The target is the ribonuclease P protein component.

Target sequence: MTPPETPTSGTATQGTESPAVSVCLDVMKKRSDFLAAARARKQGTKAMMVQARKRRATESVDPDVIRIGYTCSKKVGNAVARNRAKRRMREVARLVLPKVGKPGWDYVLIGRRDETAVRDFVSLQGDLKYALKKLHSDG

Starting binder sequence: NLKEVFRRLDDFISENIDLVEKGDLEIKKAFIDLMKELASENGYSFDVSELEEDFGSDDFFYESYVEFQDFFKDKSKSLDYVQ

A model of the two together, with the target as the first chain:
């Protein structure tokens, strides 16, 4: 029976190189990061509000990383309703942000009562794409 | 003016950042007390009763900040969405 211990392998591992540019999505967790986005531009859609900010070069976050945060308006409801809305926004963000998100930017997706949880999934993706188009093109 | 209001909120956050990150209850109370003060200084009354019901929320600071921004939306175009 092989022990379950994860081996600390030697240094001989050489992975096949991927293209140098890799879009990484990190989930924002710090309250201060969300508050920084609260000051930034926002764009409403039918099923969500989106805020976006370009990080400053002085911040200690990898400039090639896209960060994404999820939250809900108090009007969404109880914890179950809020978690459902957040889950749907995470699913949409995972598909859309690698394609249209910008490296070095933070995005916050804010769920809305009823609409985030029930909107057709393709339409929800369209909402996020629309919001990003507006937020990226307006100064 | 409105930019000064949010500068003072931002200063409060920066001065208390460790407690904000911990979700400290007394800092939550001080935060909404500052919002009430800032609104009052500008001739308005900001109702914090719904915010006080949500002190246990992980989203308290963000949502309270956004609620305060929305409170001023009809009073100043500087809070309107940029084009």
């Amino acid at each position: 029976m092989t022990p379950p211990e994860t081996p600390t392998s030697g240094t001989a591992t050489q992975g096949t190189e991927s293209p140098a540019v890799s879009v990484c999505l990190d989930v924002m967790k710090k309250r201060s990061d969300f508050l920084a986005a609260a000051r930034a531009r926002k764009q409403g859609t039918k099923a969500m509000m989106v805020q976006a900010r370009k990080r400053r070069a002085t911040e200690s976050v990898d400039p090639d990383v896209i960060r994404i945060g999820y939250t809900c308006s108090k009007k969404v409801g109880n914890a179950v309703a809020r978690n459902r809305a957040k889950r749907r926004m995470r699913e949409v963000a995972r598909l859309v942000l690698p394609k249209v998100g910008k490296p070095g930017w933070d995005y916050v997706l804010i769920g809305r009562r009823d609409e985030t949880a029930v909107r057709d999934f393709v339409s929800l993706q369209g909402d996020l794409k629309y919001a990003l188009k507006k937020l990226h093109s307006d100064g | 003016n409105l930019k000064e209001v949010f500068r003072r909120l931002d200063d409060f956050i920066s001065e208390n950042i460790d407690l904000v990150e911990k979700g400290d209850l007394e800092i939550k109370k001080a935060f909404i007390d500052l919002m009430k003060e800032l609104a009052s200084e500008n001739g308005y009354s900001f109702d914090v009763s719904e915010l006080e019901e949500d002190f246990g929320s992980d989203d308290f600071f963000y949502e309270s900040y956004v609620e305060f921004q929305d409170f001023f939306k009809d009073k100043s175009k500087s809070l309107d969405y940029v084009q």

All structures here were predicted, and every statement about binding rests on a computed assessment of those models, not on measurement.

## Round 1: Y62F and Y81F

The starting design was mutated at two tyrosines. Y62, in binder helix 4, lay against target F34, A38, T71 and I110 and hydrogen-bonded to Q51, whereas the binder's loop residue Y81 made no lasting contact. The double mutant was a poorer predicted binder and was set aside.

F62 kept the packing but lost the hydrogen bond, and F81 stayed clear of the target. The missing hydroxyl at position 62 was the likelier cause, though the mutations were not separated.

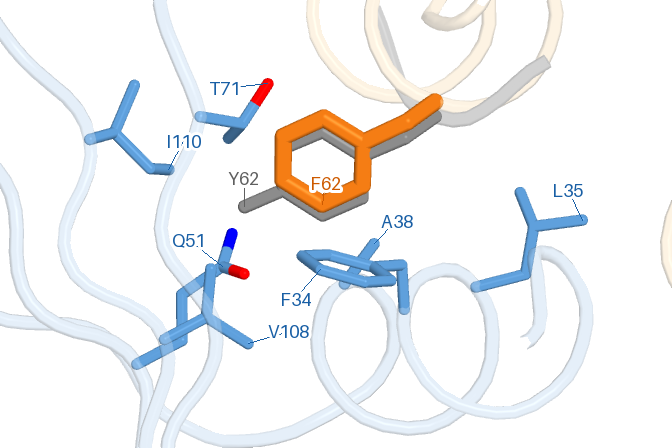
Y62F beside target F34, A38, Q51, T71 and I110, with the old side chain gray, the new one orange and target residues blue. Dashes in these pictures mark polar contacts in a single prediction; the text counts only contacts that most of the models share.

## Round 2: D54R and Y62E

D54R changed a binder loop residue that touched target K74, and Y62E replaced the ring lying against target F34 and I110. Predicted binding was much weaker, so the starting design remained the current lead.

The model could not place the variant reliably. An arginine near a lysine and a carboxylate in a largely nonpolar site could each have been costly.

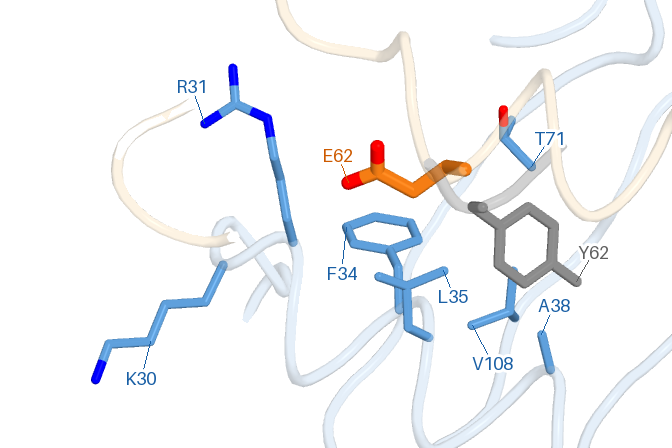
Y62E with target F34, L35, A38, T71 and V108.

## Round 3: D58Y and E67K

The binder's loop residue D58 formed a salt bridge and a backbone hydrogen bond with target R31, while E67, in helix 4, had no persistent partner. Together, D58Y and E67K gave a large predicted loss and were dropped.

No dependable binding arrangement emerged. Both mutations made the binder less negative, which probably suited this basic target surface poorly.

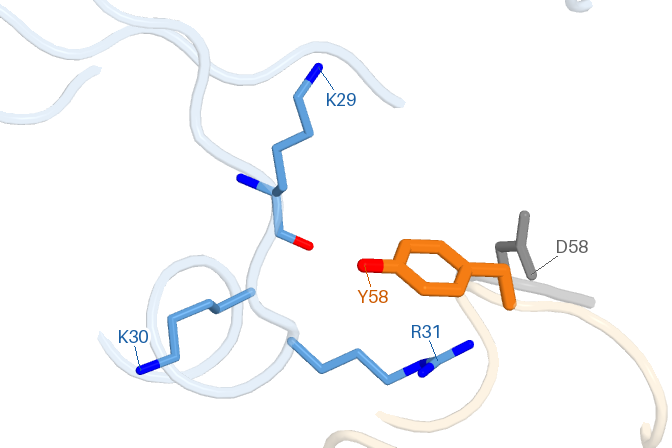
D58Y near target K29, K30 and R31, with the variant superimposed on the earlier design's pose.

## Round 4: D10E

D10E lengthened an acidic side chain in binder helix 1 that rested on target R39 and formed a salt bridge with it. The variant came out behind in the prediction and was not kept.

Its position on the target was uncertain, so contacts could not explain why a mutation that preserved the charge fared worse.

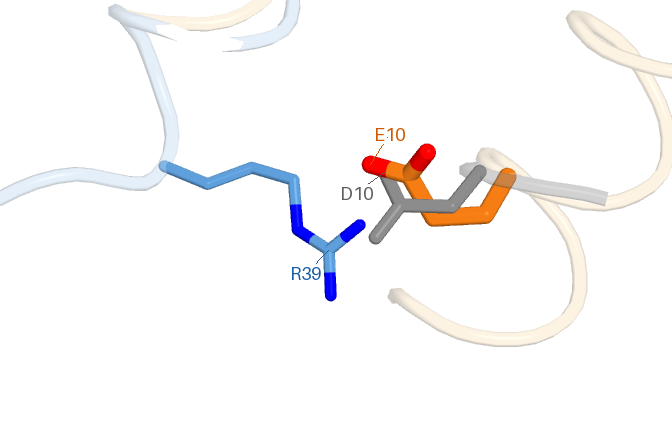
D10E next to target R39.

## Round 5: Y62H

Y62H placed a smaller ring where the binder's tyrosine had met target F34, A38, Q51, T71 and I110. The result was a far better predicted binder, which became the current lead.

H62 retained the hydrogen bond to Q51 and the packing with F34, T71 and I110, but no longer reached A38. Elsewhere, binder E67 gained a salt bridge to target K75, and binder D59 lost its hydrogen bond to target T71. The compact, polar imidazole may have fitted better between the target's helix and strands while still satisfying Q51.

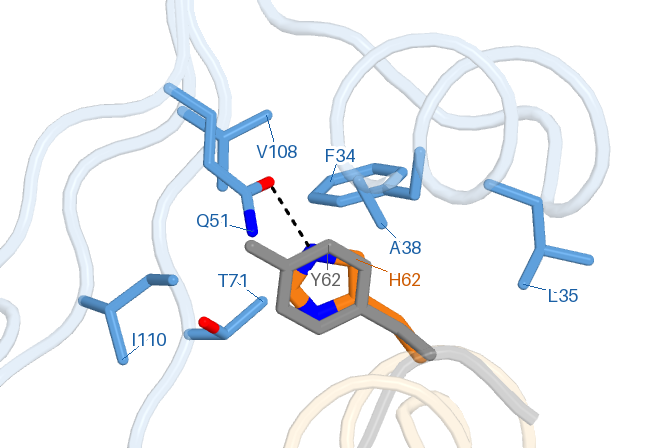
Y62H among target F34, A38, Q51, T71 and I110.

## Round 6: D10E

D10E was next made in the H62 design, where binder D10 still paired with target R39. It was predicted to weaken binding greatly, and the aspartate stayed.

E10 preserved both the packing and the salt bridge, and binder E63 even gained contacts with target K74. The contacts therefore did not account for the loss, although the longer side chain may have held the arginine less favorably.

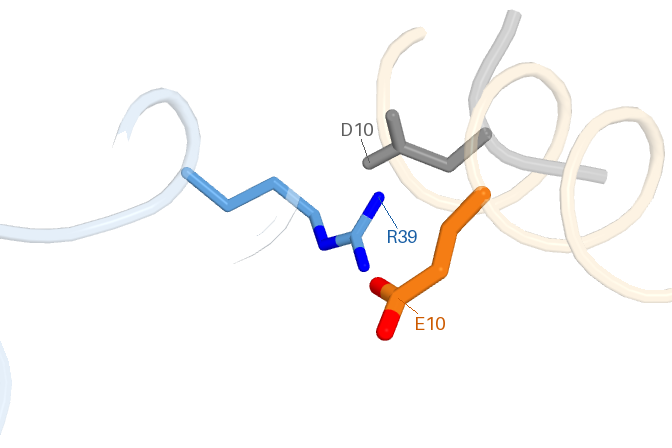
D10E and target R39 in the H62 design.

## Round 7: D10T

D10T exchanged the binder's acidic partner for target R39 for a neutral, branched residue. This variant fell far behind in the prediction and was discarded.

T10 still touched R39 but could not form the salt bridge, and the bridge from binder E67 to target K75 also disappeared. Taken with the glutamate results, this suggested that both the charge and the short reach of aspartate mattered.

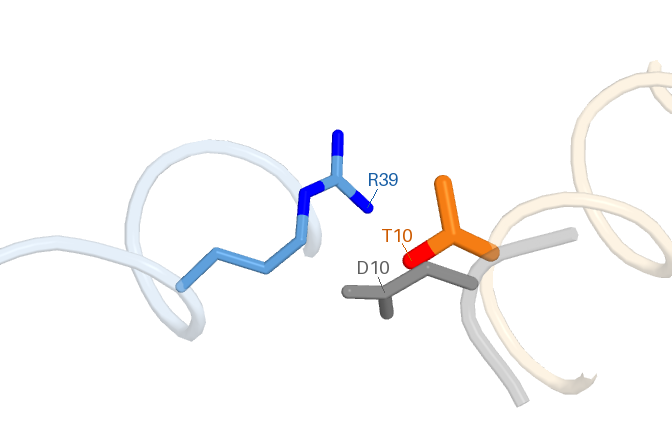
D10T beside target R39.

## Round 8: Q69D

In binder helix 4, Q69 hydrogen-bonded to target K42 and to the backbone of A38. With Q69D, predicted binding was weaker, and the current lead was unchanged.

D69 formed a salt bridge with K42 but gave up the backbone bond, for which a carboxylate has no hydrogen to donate. Binder D54 gained bridges to target K74 and R82, while binder Y65 and E67 lost contact with target R39 and K75, respectively. The added charge pairs apparently did not make up for these losses.

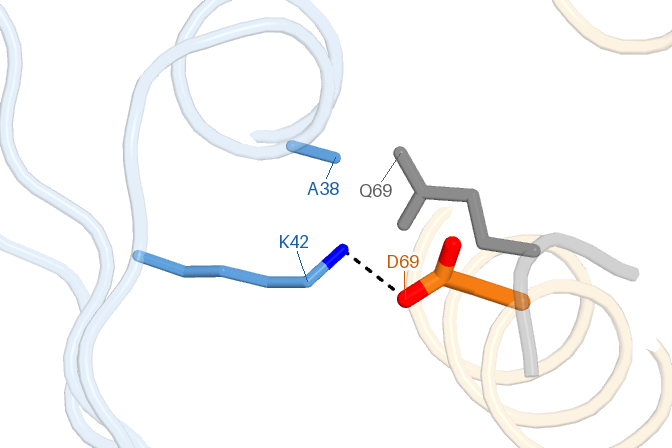
Q69D with target A38 and K42.

## Round 9: V20I

V20I enlarged a residue in binder helix 1 that only grazed target R31 and L35. It brought a predicted gain and was carried forward with H62.

I20 packed against R31 and made a backbone hydrogen bond to it, and binder H62 acquired a hydrogen bond to target T71. The extra carbon probably filled space at a loosely packed edge of the interface.

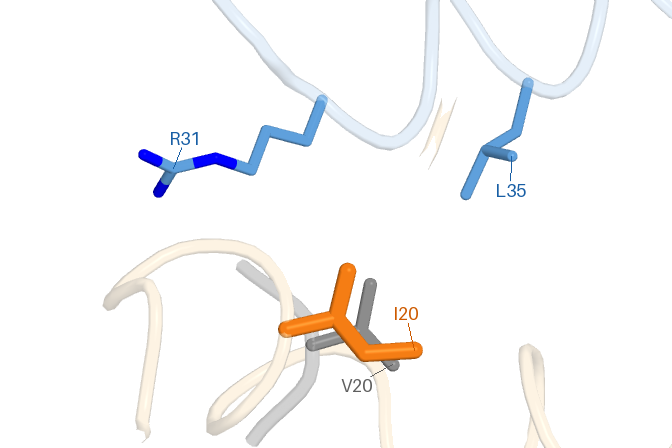
V20I near target R31 and L35.

## Round 10: E67D

E67D shortened the helix 4 residue through which the binder formed a salt bridge with target K75. Predicted binding was essentially unchanged, and E67 was retained.

D67 made the same bridge, although the backbone bond between binder I20 and target R31 was lost. The flexible lysine seemed able to accommodate an acid of either length.

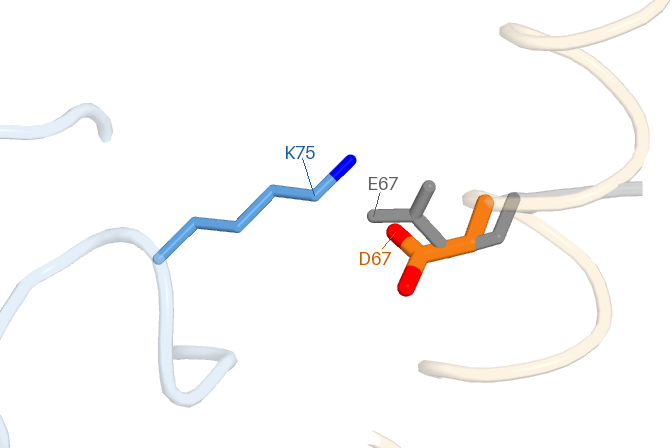
E67D next to target K75.

## Round 11: Y65K and K73R

Both mutations fell in binder helix 4, where Y65 covered target L35, A38 and R39 and K73 had no stable contact. The pair made a much poorer predicted binder and was not adopted.

K65 still touched L35 and A38 and hydrogen-bonded to the L35 backbone, but it lost R39. Binder R73 only brushed target K42, and binder H62 lost its bond to target T71. Replacing a broad ring with a positive charge near R39 was the more plausible cause, though neither mutation was tested alone.

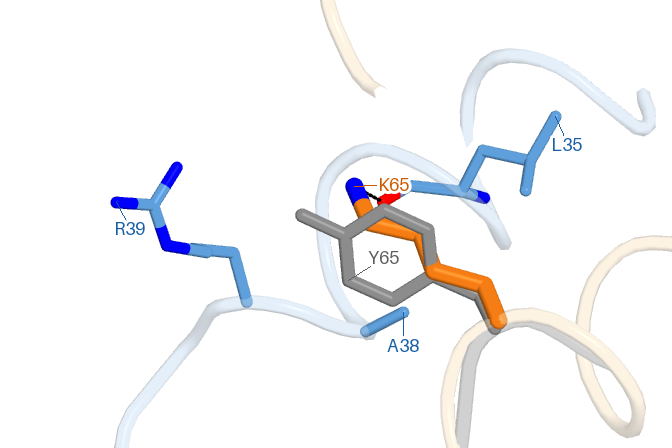
Y65K with target L35, A38 and R39.

## Round 12: E21D and E63Y

E21, in binder helix 1, touched target K30 and R31 and hydrogen-bonded to the R31 and S32 backbone and the S32 side chain. E63, in helix 4, touched target S73. E21D and E63Y together came out ahead in the prediction, and both joined H62 and I20 in the current lead.

D21 kept the hydrogen bonds, while Y63 spread over target T71 as well as S73. Binder H62 also reached target V108, though binder I17, I20 and D58 each lost some contact around target R31 and S32. A tighter fit of the short acid or broader packing by the ring could have been responsible.

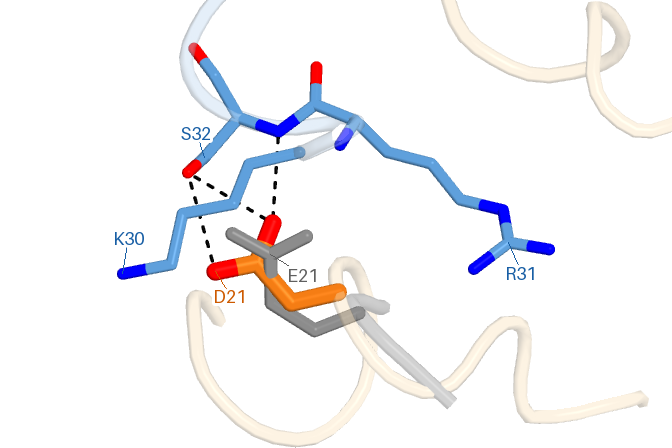
E21D beside target K30, R31 and S32.

## Round 13: E67P

E67P put proline into binder helix 4 in place of the glutamate that lay against target K75 and paired with its charge. A large predicted loss followed, and the mutation was rejected.

P67 made no lasting contact. The salt bridges from binder E53 to target K74 and from binder D59 to target K86 also vanished, although binder E50 picked up K75. Besides removing a charge, proline probably distorted the helix carrying much of the interface.

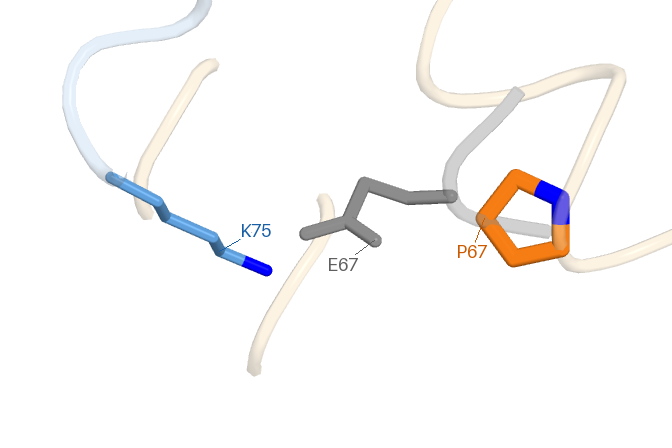
E67P near target K75.

## Round 14: E53D and F61H

E53, in binder helix 3, formed a salt bridge with target K74, and F61, in helix 4, packed against target R31 and L35. Combining E53D with F61H was predicted to weaken binding sharply, so neither was kept.

D53 scarcely reached K74. H61 held on to L35 but lost R31, which now lay close to the like charge of binder K28. The shorter acid or the smaller, more polar ring could each have loosened the interface.

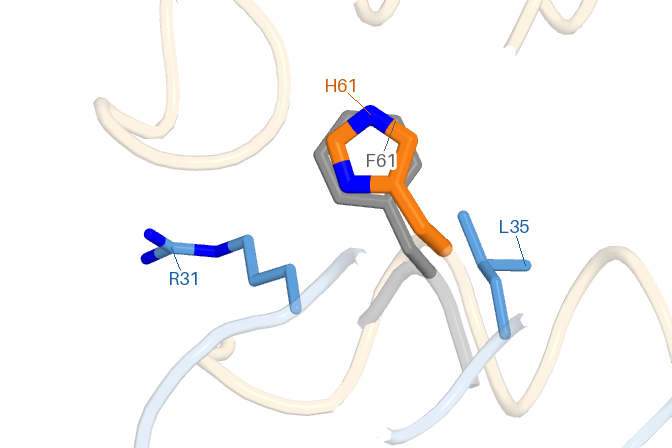
F61H with target R31 and L35.

## Round 15: H62V

By this stage binder H62 packed against target F34, T71, V108 and I110 and hydrogen-bonded to Q51, T71 and the F34 backbone. H62V made predicted binding much weaker, and histidine remained.

V62 touched only F34. Valine was presumably too short to reach the target's strands, and its side chain offered no hydrogen bonds.

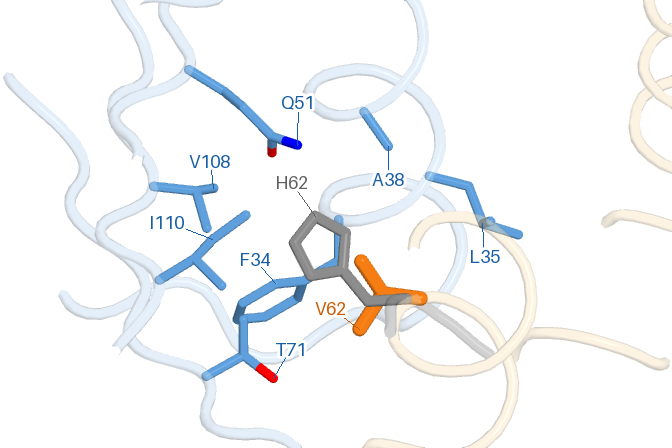
H62V among target F34, Q51, T71, V108 and I110.

## Round 16: E53D

E53D alone shortened the binder's salt-bridge partner for target K74. The variant was about level with the current lead in the prediction and did not replace it.

D53 traded the bridge for a backbone hydrogen bond with K74. This tolerance pointed to F61H as the main source of the loss in round 14, although the two mutations might have interacted.

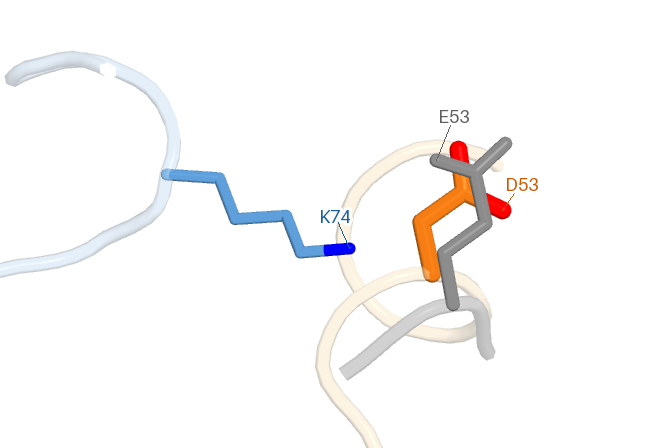
E53D next to target K74.

## Round 17: H62F

H62F substituted a nonpolar ring for the binder histidine that hydrogen-bonded to target Q51, T71 and the F34 backbone. It came out far behind in the prediction and was dropped.

F62 packed widely, against F34, A38, Q51, T71, V108 and I110, but made none of those hydrogen bonds. Binder D59 also lost its bond to the target C72 backbone. Filling the site was apparently not enough when its polar groups went unsatisfied.

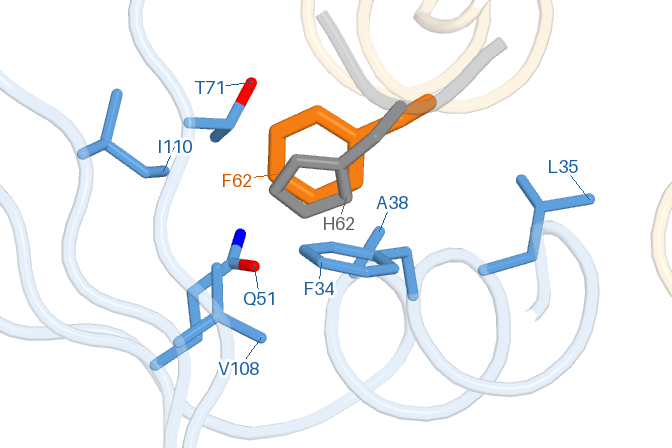
H62F among target F34, A38, Q51, T71, V108 and I110.

## Round 18: Q69L

Q69L removed the binder amide that linked target K42 and the A38 backbone. The variant was a much poorer predicted binder, and glutamine was retained.

L69 made only glancing contact with A38. Binder H62 lost its hydrogen bond to target T71 and its packing on V108, and binder E67 lost its bridge to target K75. As with aspartate, the likely problem was that leucine could not both donate and accept hydrogen bonds.

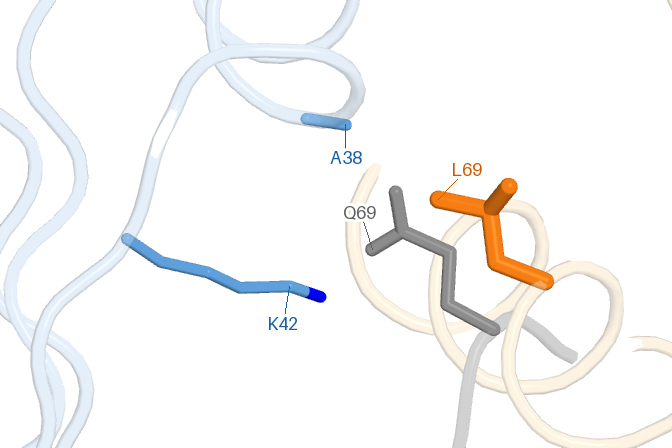
Q69L with target A38 and K42.

## Round 19: D21F and D59N

Binder D21 hydrogen-bonded to target R31 and S32, while D59, in binder helix 4, touched target T71, bonded to the C72 backbone and formed a salt bridge with K86. D21F with D59N produced a large predicted loss, leaving the current lead in place.

The variant had no reliably modelled position on the target. Removing both charges, along with the hydrogen-bonding side chain at position 21, probably weakened separate anchors, but their shares could not be distinguished.

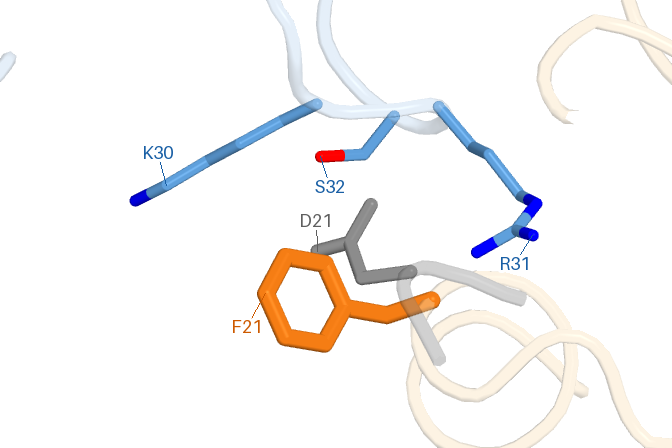
D21F near target K30, R31 and S32.

## Final design

The best design was that of round 12, carrying V20I, E21D, Y62H and E63Y. Its interface was modelled with confidence, and its predicted binding was far stronger than that of the starting design.

Final binder sequence: NLKEVFRRLDDFISENIDLIDKGDLEIKKAFIDLMKELASENGYSFDVSELEEDFGSDDFFHYSYVEFQDFFKDKSKSLDYVQ

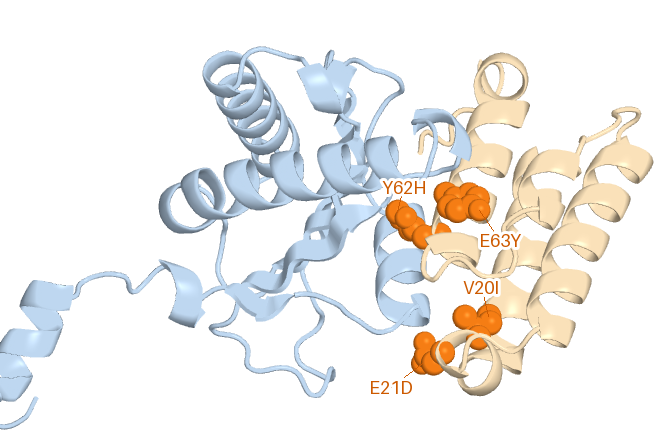
The final complex, with the target pale blue, the binder pale orange and side chains that differ from the start shown as orange spheres.

## What the predictions favored

The predictions favored a compact, hydrogen-bonding ring at binder position 62, where histidine packed among target F34, V108 and I110 while bonding to Q51 and T71. Tyrosine, phenylalanine and valine all did less well. Beside it, binder I13, I20, F61 and Y65 covered target L35. Isoleucine was preferred to valine at position 20, and the rings at 61 and 65 appeared worth keeping, though they were changed only in double mutants. Position 69 favored glutamine, which could engage both target K42 and the A38 backbone.

Around this core, the models favored acidic binder residues facing the target's basic ones. Position 10, opposite R39, called specifically for aspartate, whereas positions 53 and 67, opposite K74 and K75, accepted either acid. Binder D58 and D59 paired with target R31 and K86, and binder D21 bonded to target R31 and S32, though none was tested alone. The predicted benefit of D21 could not be separated from that of binder Y63.

The changes to avoid, by these predictions, were proline at position 67 in helix 4, nonpolar replacements for H62 or Q69 and, on the evidence of double mutants, added positive charge facing this already basic surface.